# Shaping a minibinder against the glutamate mutase S-chain

The starting design is a 77-residue minibinder that lays two helices and their connecting loop against the glutamate mutase S-chain from Actinomycetota. All structures and binding effects here come from computation, with no laboratory measurements.

Target: MPPHVRPMPDITSERLPDQDHHLPAERARPVLISSVASDSHTWNLVFLQLLIEELGHEVINLGPCVPDELLIAECRDRRPGLVVISTVNGHGYQDGLRVIGKLRACEDLANIPVVIGGKLGVSGPGQSYAAELAGAGFDAVFPDGAEAVSSFTRYVEKLPQRVVS

Starting design: RFLRRFYRRMYRRFFPSEDDGMSAEEMRLLQQLIELVKRARDSEEAERIFEEEEREAPPDTTPAEYLKSILRALEAR

Predicted starting complex, target first:
Amino acid sequence: MPPHVRPMPDITSERLPDQDHHLPAERARPVLISSVASDSHTWNLVFLQLLIEELGHEVINLGPCVPDELLIAECRDRRPGLVVISTVNGHGYQDGLRVIGKLRACEDLANIPVVIGGKLGVSGPGQSYAAELAGAGFDAVFPDGAEAVSSFTRYVEKLPQRVVS
Amino acid sequence: RFLRRFYRRMYRRFFPSEDDGMSAEEMRLLQQLIELVKRARDSEEAERIFEEEEREAPPDTTPAEYLKSILRALEAR
Repeated sequence: MPPHVRPMPDITSERLPDQDHHLPAERARPVLISSVASDSHTWNLVFLQLLIEELGHEVINLGPCVPDELLIAECRDRRPGLVVISTVNGHGYQDGLRVIGKLRACEDLANIPVVIGGKLGVSGPGQSYAAELAGAGFDAVFPDGAEAVSSFTRYVEKLPQRVVS
Repeated sequence: RFLRRFYRRMYRRFFPSEDDGMSAEEMRLLQQLIELVKRARDSEEAERIFEEEEREAPPDTTPAEYLKSILRALEAR
């Protein structure tokens, strides 16, 4: 049903690295929403912010035209539990490949789930941009279409969260 | 929920092309409005205020004027 969704990271395989002796309160990490550098659209970002907030998550919305290095710096500063790349200018395939390559090259960020949605481009017969983006390191891909919002909602509902009962 | 419906209607009204026309000031006002609604005790009253301001806005209202009028109406509570 969803296009190419990678499983959530196995938290048991990652429980050793970066574990503090305790956290004062269990707090779900925020969801970070970002565009890409070439995309000045904001309507998609605000729509996602409102949807994710309704699902009970705190949202950091970086806005449009986000350079790759700003995205990386914000991920280091804010340590989000999910990064959502949303782009609607039609270049999501090429821009997505670039962005995920940089994020996965940062070892300190490589365990953060990253998903992409929107207008990824037109693929030819036998070609699947979603499969190629998932193979490049995205944990899920949500191409624009009738199922995109419901598939994304189900993905977010499976994330750990503190504020929604 | 009503915020997403409001947002879609506002967007169609003021930004009919596919290009996103929201300025930094309009985005700031919108975020301020969202925060105010999240703190409101009575979401049905907030929705009624939105609907009334939407009906009463003059046809030549700018997006910034529209958002400011809603903010003022909410703050009057």

Both binder helices rest on a target helix bearing Trp43, Val46, Phe47 and Leu50, while the loop meets the target's His41 and Thr42. Each step mutates the binder and is compared with the baseline, the best design so far.

## Step 1: p.Tyr7Phe/p.Ile34Phe

In the first helix, Tyr7 hydrogen-bonds to the backbone of target Trp43 and contacts Trp43, Val46, Phe47 and Leu50. In the second, Ile34 touches Leu50. What happens with phenylalanine at both?

Result: Predicted affinity rises, giving a new baseline. Phe7 loses the hydrogen bond and Phe47 contact, while Phe34 adds Val46 and Gln49. Nonpolar rings plausibly suit this greasy surface, though their contributions are not separated here.

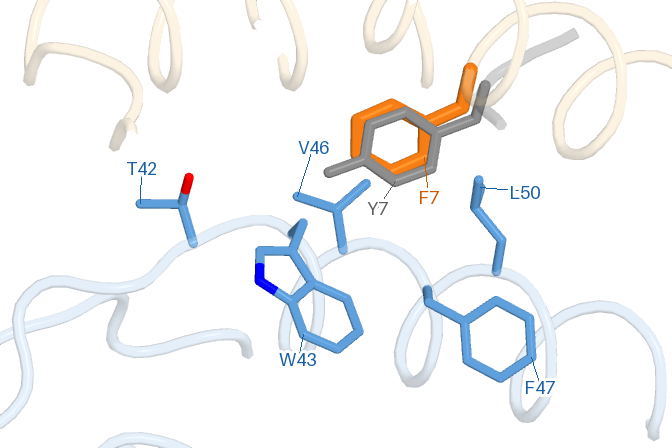
p.Tyr7Phe near target Trp43, Val46, Phe47 and Leu50, with the old side chain gray, the new orange and target residues blue. In every panel, a dashed line is a polar contact in that particular model; some don't hold up in repeat predictions, and the text doesn't count them.

## Step 2: p.Arg8Val

Arg8, in the first helix, grazes target Phe47. How does valine compare?

Result: The mutation is predicted to be tolerated, and the baseline stands. Val8 packs against Phe47, apparently adding little.

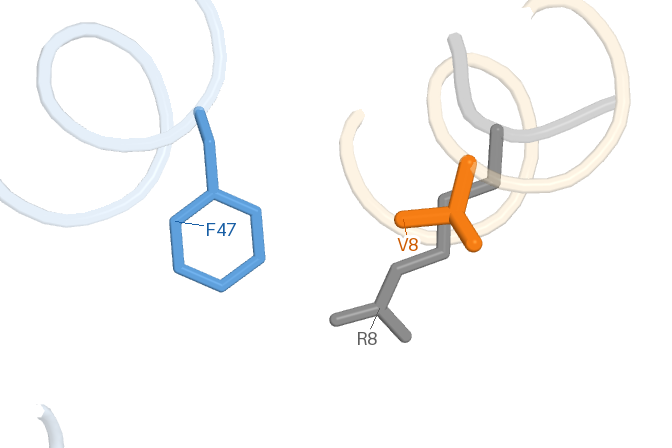
p.Arg8Val beside target Phe47.

## Step 3: p.Met27Thr

Met27, in the second helix, lies against target Thr42 and Val46. What does threonine do here?

Result: Predicted affinity falls sharply, so Met27 stays. No reliable binding arrangement emerges; a short, polar side chain probably cannot replace methionine's packing.

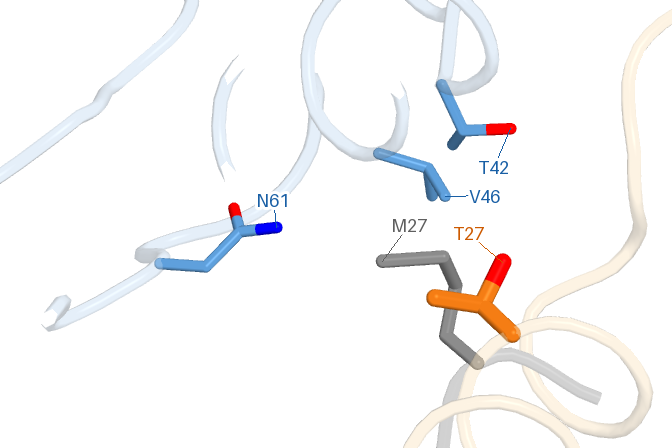
p.Met27Thr with target Thr42, Val46 and Asn61.

## Step 4: p.Arg1Gly

The terminal Arg1 rests against target Glu54. What if its side chain goes?

Result: This is predicted to be advantageous and becomes the baseline. Gly1 hydrogen-bonds to Glu54 through its backbone. Arg1 did so in the starting design too, so contacts hardly explain the gain.

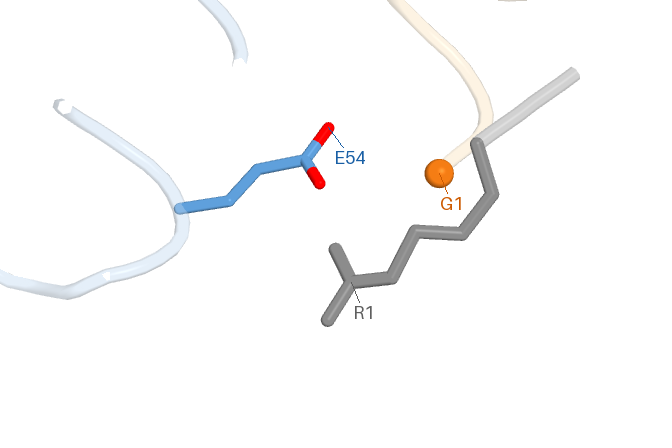
p.Arg1Gly beside target Glu54.

## Step 5: p.Phe2Leu/p.Met27Phe/p.Phe34Ile

Phe2, in the first helix, has no lasting target contact. Met27 now touches Val46, and Phe34 touches Val46 and Leu50. How does this exchange of nonpolar residues fare?

Result: Predicted affinity rises, and all three are kept. Leu2 remains uninvolved, Ile34 retains only Leu50, and Phe27 spans Thr42, Val46, Asn61 and Gly63. That broader coverage may help, but no mutation is isolated.

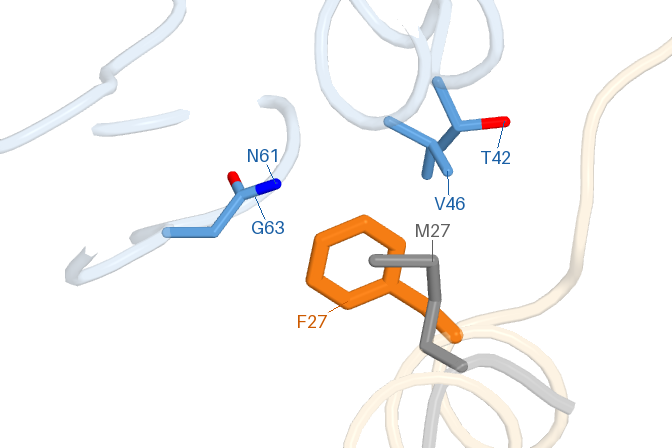
p.Met27Phe with target Thr42, Val46, Asn61 and Gly63.

## Step 6: p.Ile34Met

Ile34 sits against target Leu50. Does methionine's flexibility matter?

Result: The mutation is predicted to be damaging and is dropped. Met34 still touches Leu50, so the contact list offers no explanation; immobilizing a flexible chain may cost more.

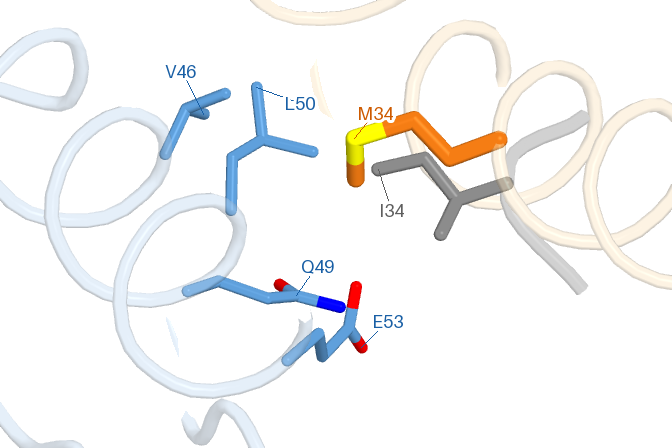
p.Ile34Met among target Val46, Gln49, Leu50 and Glu53.

## Step 7: p.Lys38Gln

Lys38, in the second helix, forms a salt bridge with target Glu53. How much does its charge count?

Result: Predicted affinity is essentially unchanged, and Lys38 stays. Gln38 hydrogen-bonds to Glu53, and binder Glu35 no longer sits near that like charge, perhaps offsetting the lost bridge.

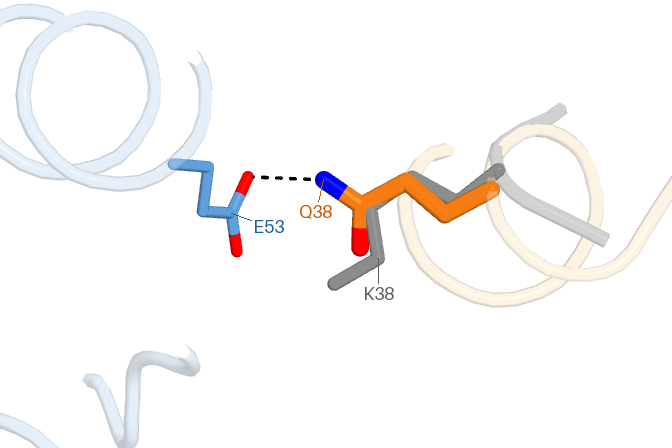
p.Lys38Gln beside target Glu53.

## Step 8: p.Leu30Glu

Leu30, in the second helix, covers target Val46. What follows from placing an acid here?

Result: Predicted affinity falls, leaving the baseline in place. Glu30 only brushes Thr42 and Val46, and among other shifts, binder Phe7 leaves Trp43. A carboxylate probably suits this nonpolar patch poorly.

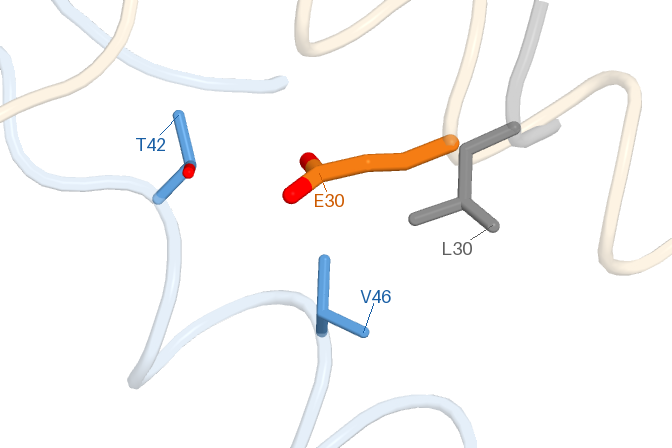
p.Leu30Glu near target Thr42 and Val46.

## Step 9: p.Tyr11Phe

Tyr11, in the first helix, leans on target Trp43. Does its hydroxyl play a part?

Result: Removing it is predicted to be tolerated; the baseline holds. Phe11 keeps the contact, suggesting the ring does the work.

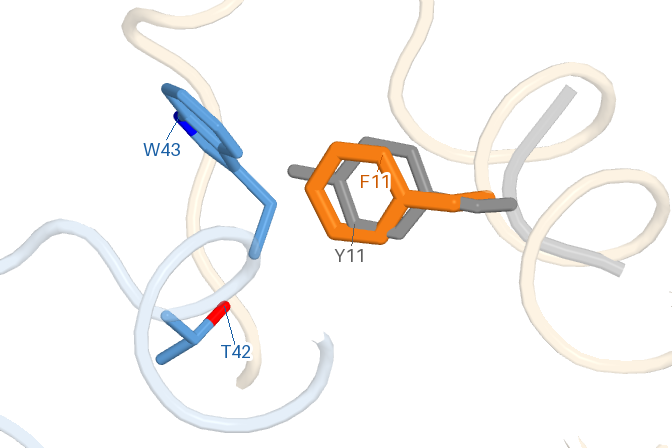
p.Tyr11Phe near target Thr42 and Trp43.

## Step 10: p.Arg4Gln/p.Met22Phe/p.Gln31Lys

Arg4, in the first helix, touches target Leu50 and Leu51 and salt-bridges Glu54. Loop residue Met22 contacts Thr42, also through a backbone hydrogen bond. Gln31, in the second helix, hydrogen-bonds to Gln49. What is the combined effect?

Result: The trio is predicted to be severely damaging and is discarded. Gln4 loses the bridge and Leu51, Lys31 switches to Asn61's backbone, and Phe22 preserves its predecessor's contacts. Binder Leu30 also leaves Val46. The lost polar pairings are plausible causes, but blame cannot be assigned individually.

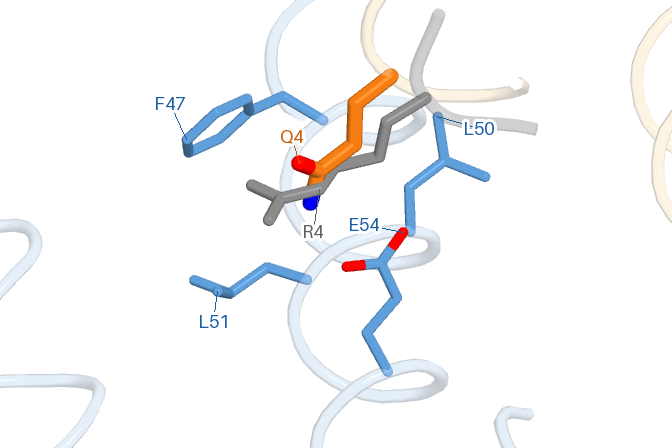
p.Arg4Gln with target Phe47, Leu50, Leu51 and Glu54.

## Step 11: p.Met22Gly

Met22 meets target Thr42 through packing and a backbone hydrogen bond. How does the loop respond to glycine?

Result: Predicted affinity rises, and Gly22 enters the baseline. It only skims the target, but neighboring Gly21 gains backbone hydrogen bonds to Thr42, and binder Phe27 reaches Pro64. Added flexibility may let the loop settle better.

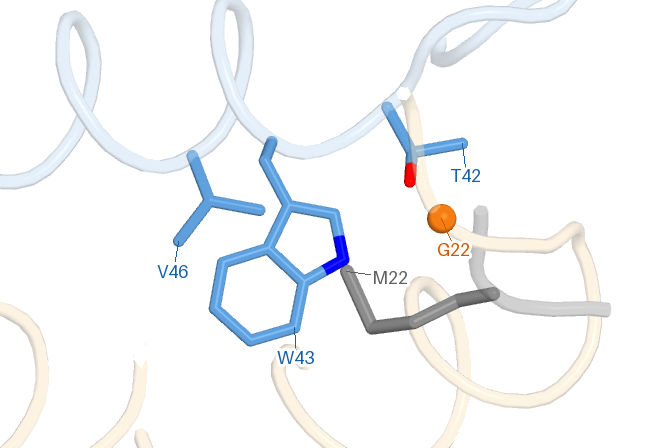
p.Met22Gly near target Thr42, Trp43 and Val46.

## Step 12: p.Gly21Asp/p.Leu30Met/p.Lys38Arg

Gly21's backbone hydrogen-bonds to target Thr42 and Trp43, Leu30 covers Val46, and Lys38 pairs with Glu53. Which way do these mutations move the prediction?

Result: Together they are predicted to be advantageous and form the new baseline. Asp21 touches His41 and hydrogen-bonds to Thr42's side chain and the backbones of Thr42 and Trp43. Met30 adds Trp43, while Arg38 scarcely reaches Glu53. Aspartate suits exposed backbone NH groups at a helix's start, which may contribute, though the credit remains undivided.

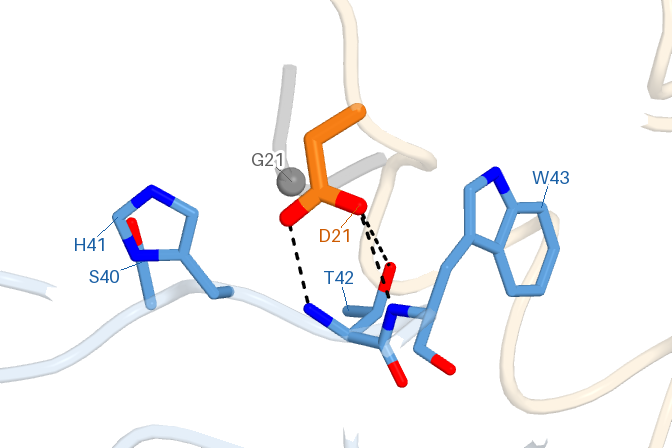
p.Gly21Asp beside target Ser40, His41, Thr42 and Trp43.

## Step 13: p.Phe7Tyr

Phe7 now contacts target Trp43, Val46, Phe47 and Leu50. What does restoring the hydroxyl do?

Result: Predicted affinity falls, so Phe7 remains. Tyr7 misses Phe47 and makes no hydrogen bond to the target, while binder Met10, Phe15 and Glu26 lose Trp43. The hydroxyl probably disturbs packing around that tryptophan, consistent with step 1.

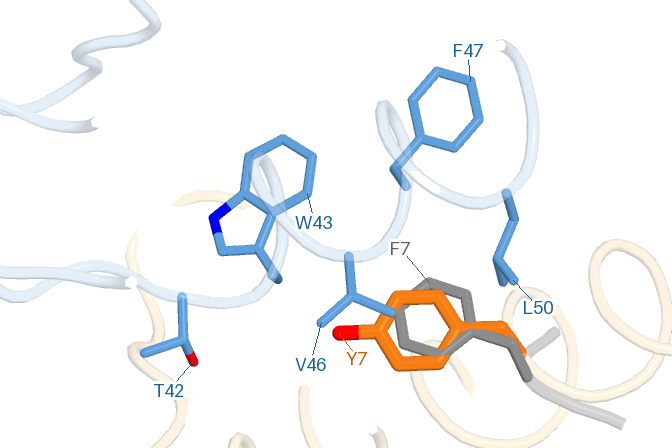
p.Phe7Tyr among target Trp43, Val46, Phe47 and Leu50.

## Step 14: p.Ser23Thr

Loop residue Ser23 lightly touches target Thr42. Does an extra methyl group register?

Result: The predicted effect is neutral, and Ser23 is retained. Thr23 is equally peripheral, which likely explains the indifference.

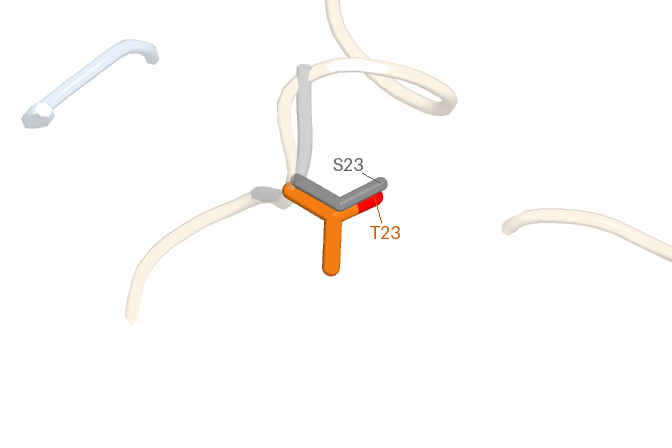
p.Ser23Thr, with no target residue close enough to show.

## Step 15: p.Phe27Thr

Phe27 stretches across target Thr42, Leu45, Val46, Asn61, Gly63 and Pro64. How does threonine fare in this setting?

Result: Predicted affinity falls steeply, and the mutation is rejected. Thr27 hydrogen-bonds to Thr42 and Trp43 but abandons most of the ring's patch, and binder Met30 loses Val46. As in step 3, nonpolar bulk appears important.

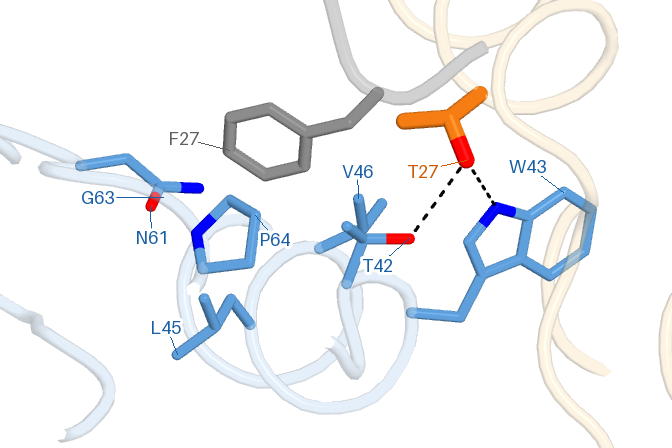
p.Phe27Thr with target Thr42, Trp43, Leu45, Val46, Asn61, Gly63 and Pro64.

## Step 16: p.Phe15Asn/p.Gln31Glu

Loop residue Phe15 rests on target Trp43, and Gln31 hydrogen-bonds to Gln49. What happens when both change?

Result: The pair is predicted to be damaging, so the baseline stays. Asn15 has no persistent contact, and Glu31 merely grazes Gln49 and Asn61. The binder shifts, with Arg4 losing its packing against Leu50 and Glu54. Either mutation could be responsible.

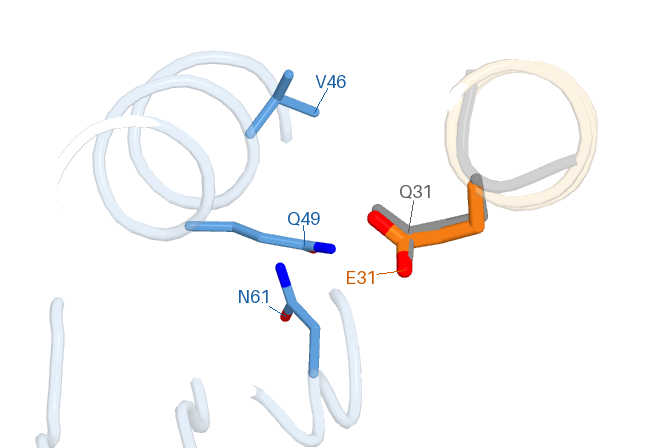
p.Gln31Glu near target Val46, Gln49 and Asn61.

## What this target wants

The best design is the baseline from step 12, predicted to bind far better than the start, with a confidently modelled interface.

Final design: GLLRRFFRRMYRRFFPSEDDDGSAEEFRLMQQLIELVRRARDSEEAERIFEEEEREAPPDTTPAEYLKSILRALEAR

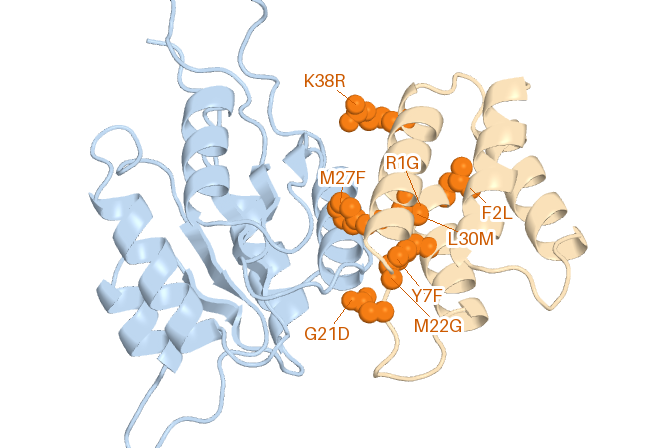
The final complex, with the target pale blue, the binder pale orange and side chains differing from the start as orange spheres.

The predictions favor nonpolar coverage of target Trp43, Val46 and Leu50. On the binder, that means phenylalanine at 7, a large hydrophobe at 27, leucine or methionine at 30, and isoleucine over methionine at 34. Met10, Phe15 and an aromatic ring at 11 gather around Trp43.

Around this core, the predictions favor glycine at binder positions 1 and 22. Asp21 holds the target's Thr42–Trp43 backbone, Arg4 pairs with Glu54, and Gln31 with Gln49, although these three were never tested alone. Positions 8, 23 and 38 accept the alternatives tried. The predictions argue against tyrosine at 7, glutamate at 30 and, most strongly, threonine at 27.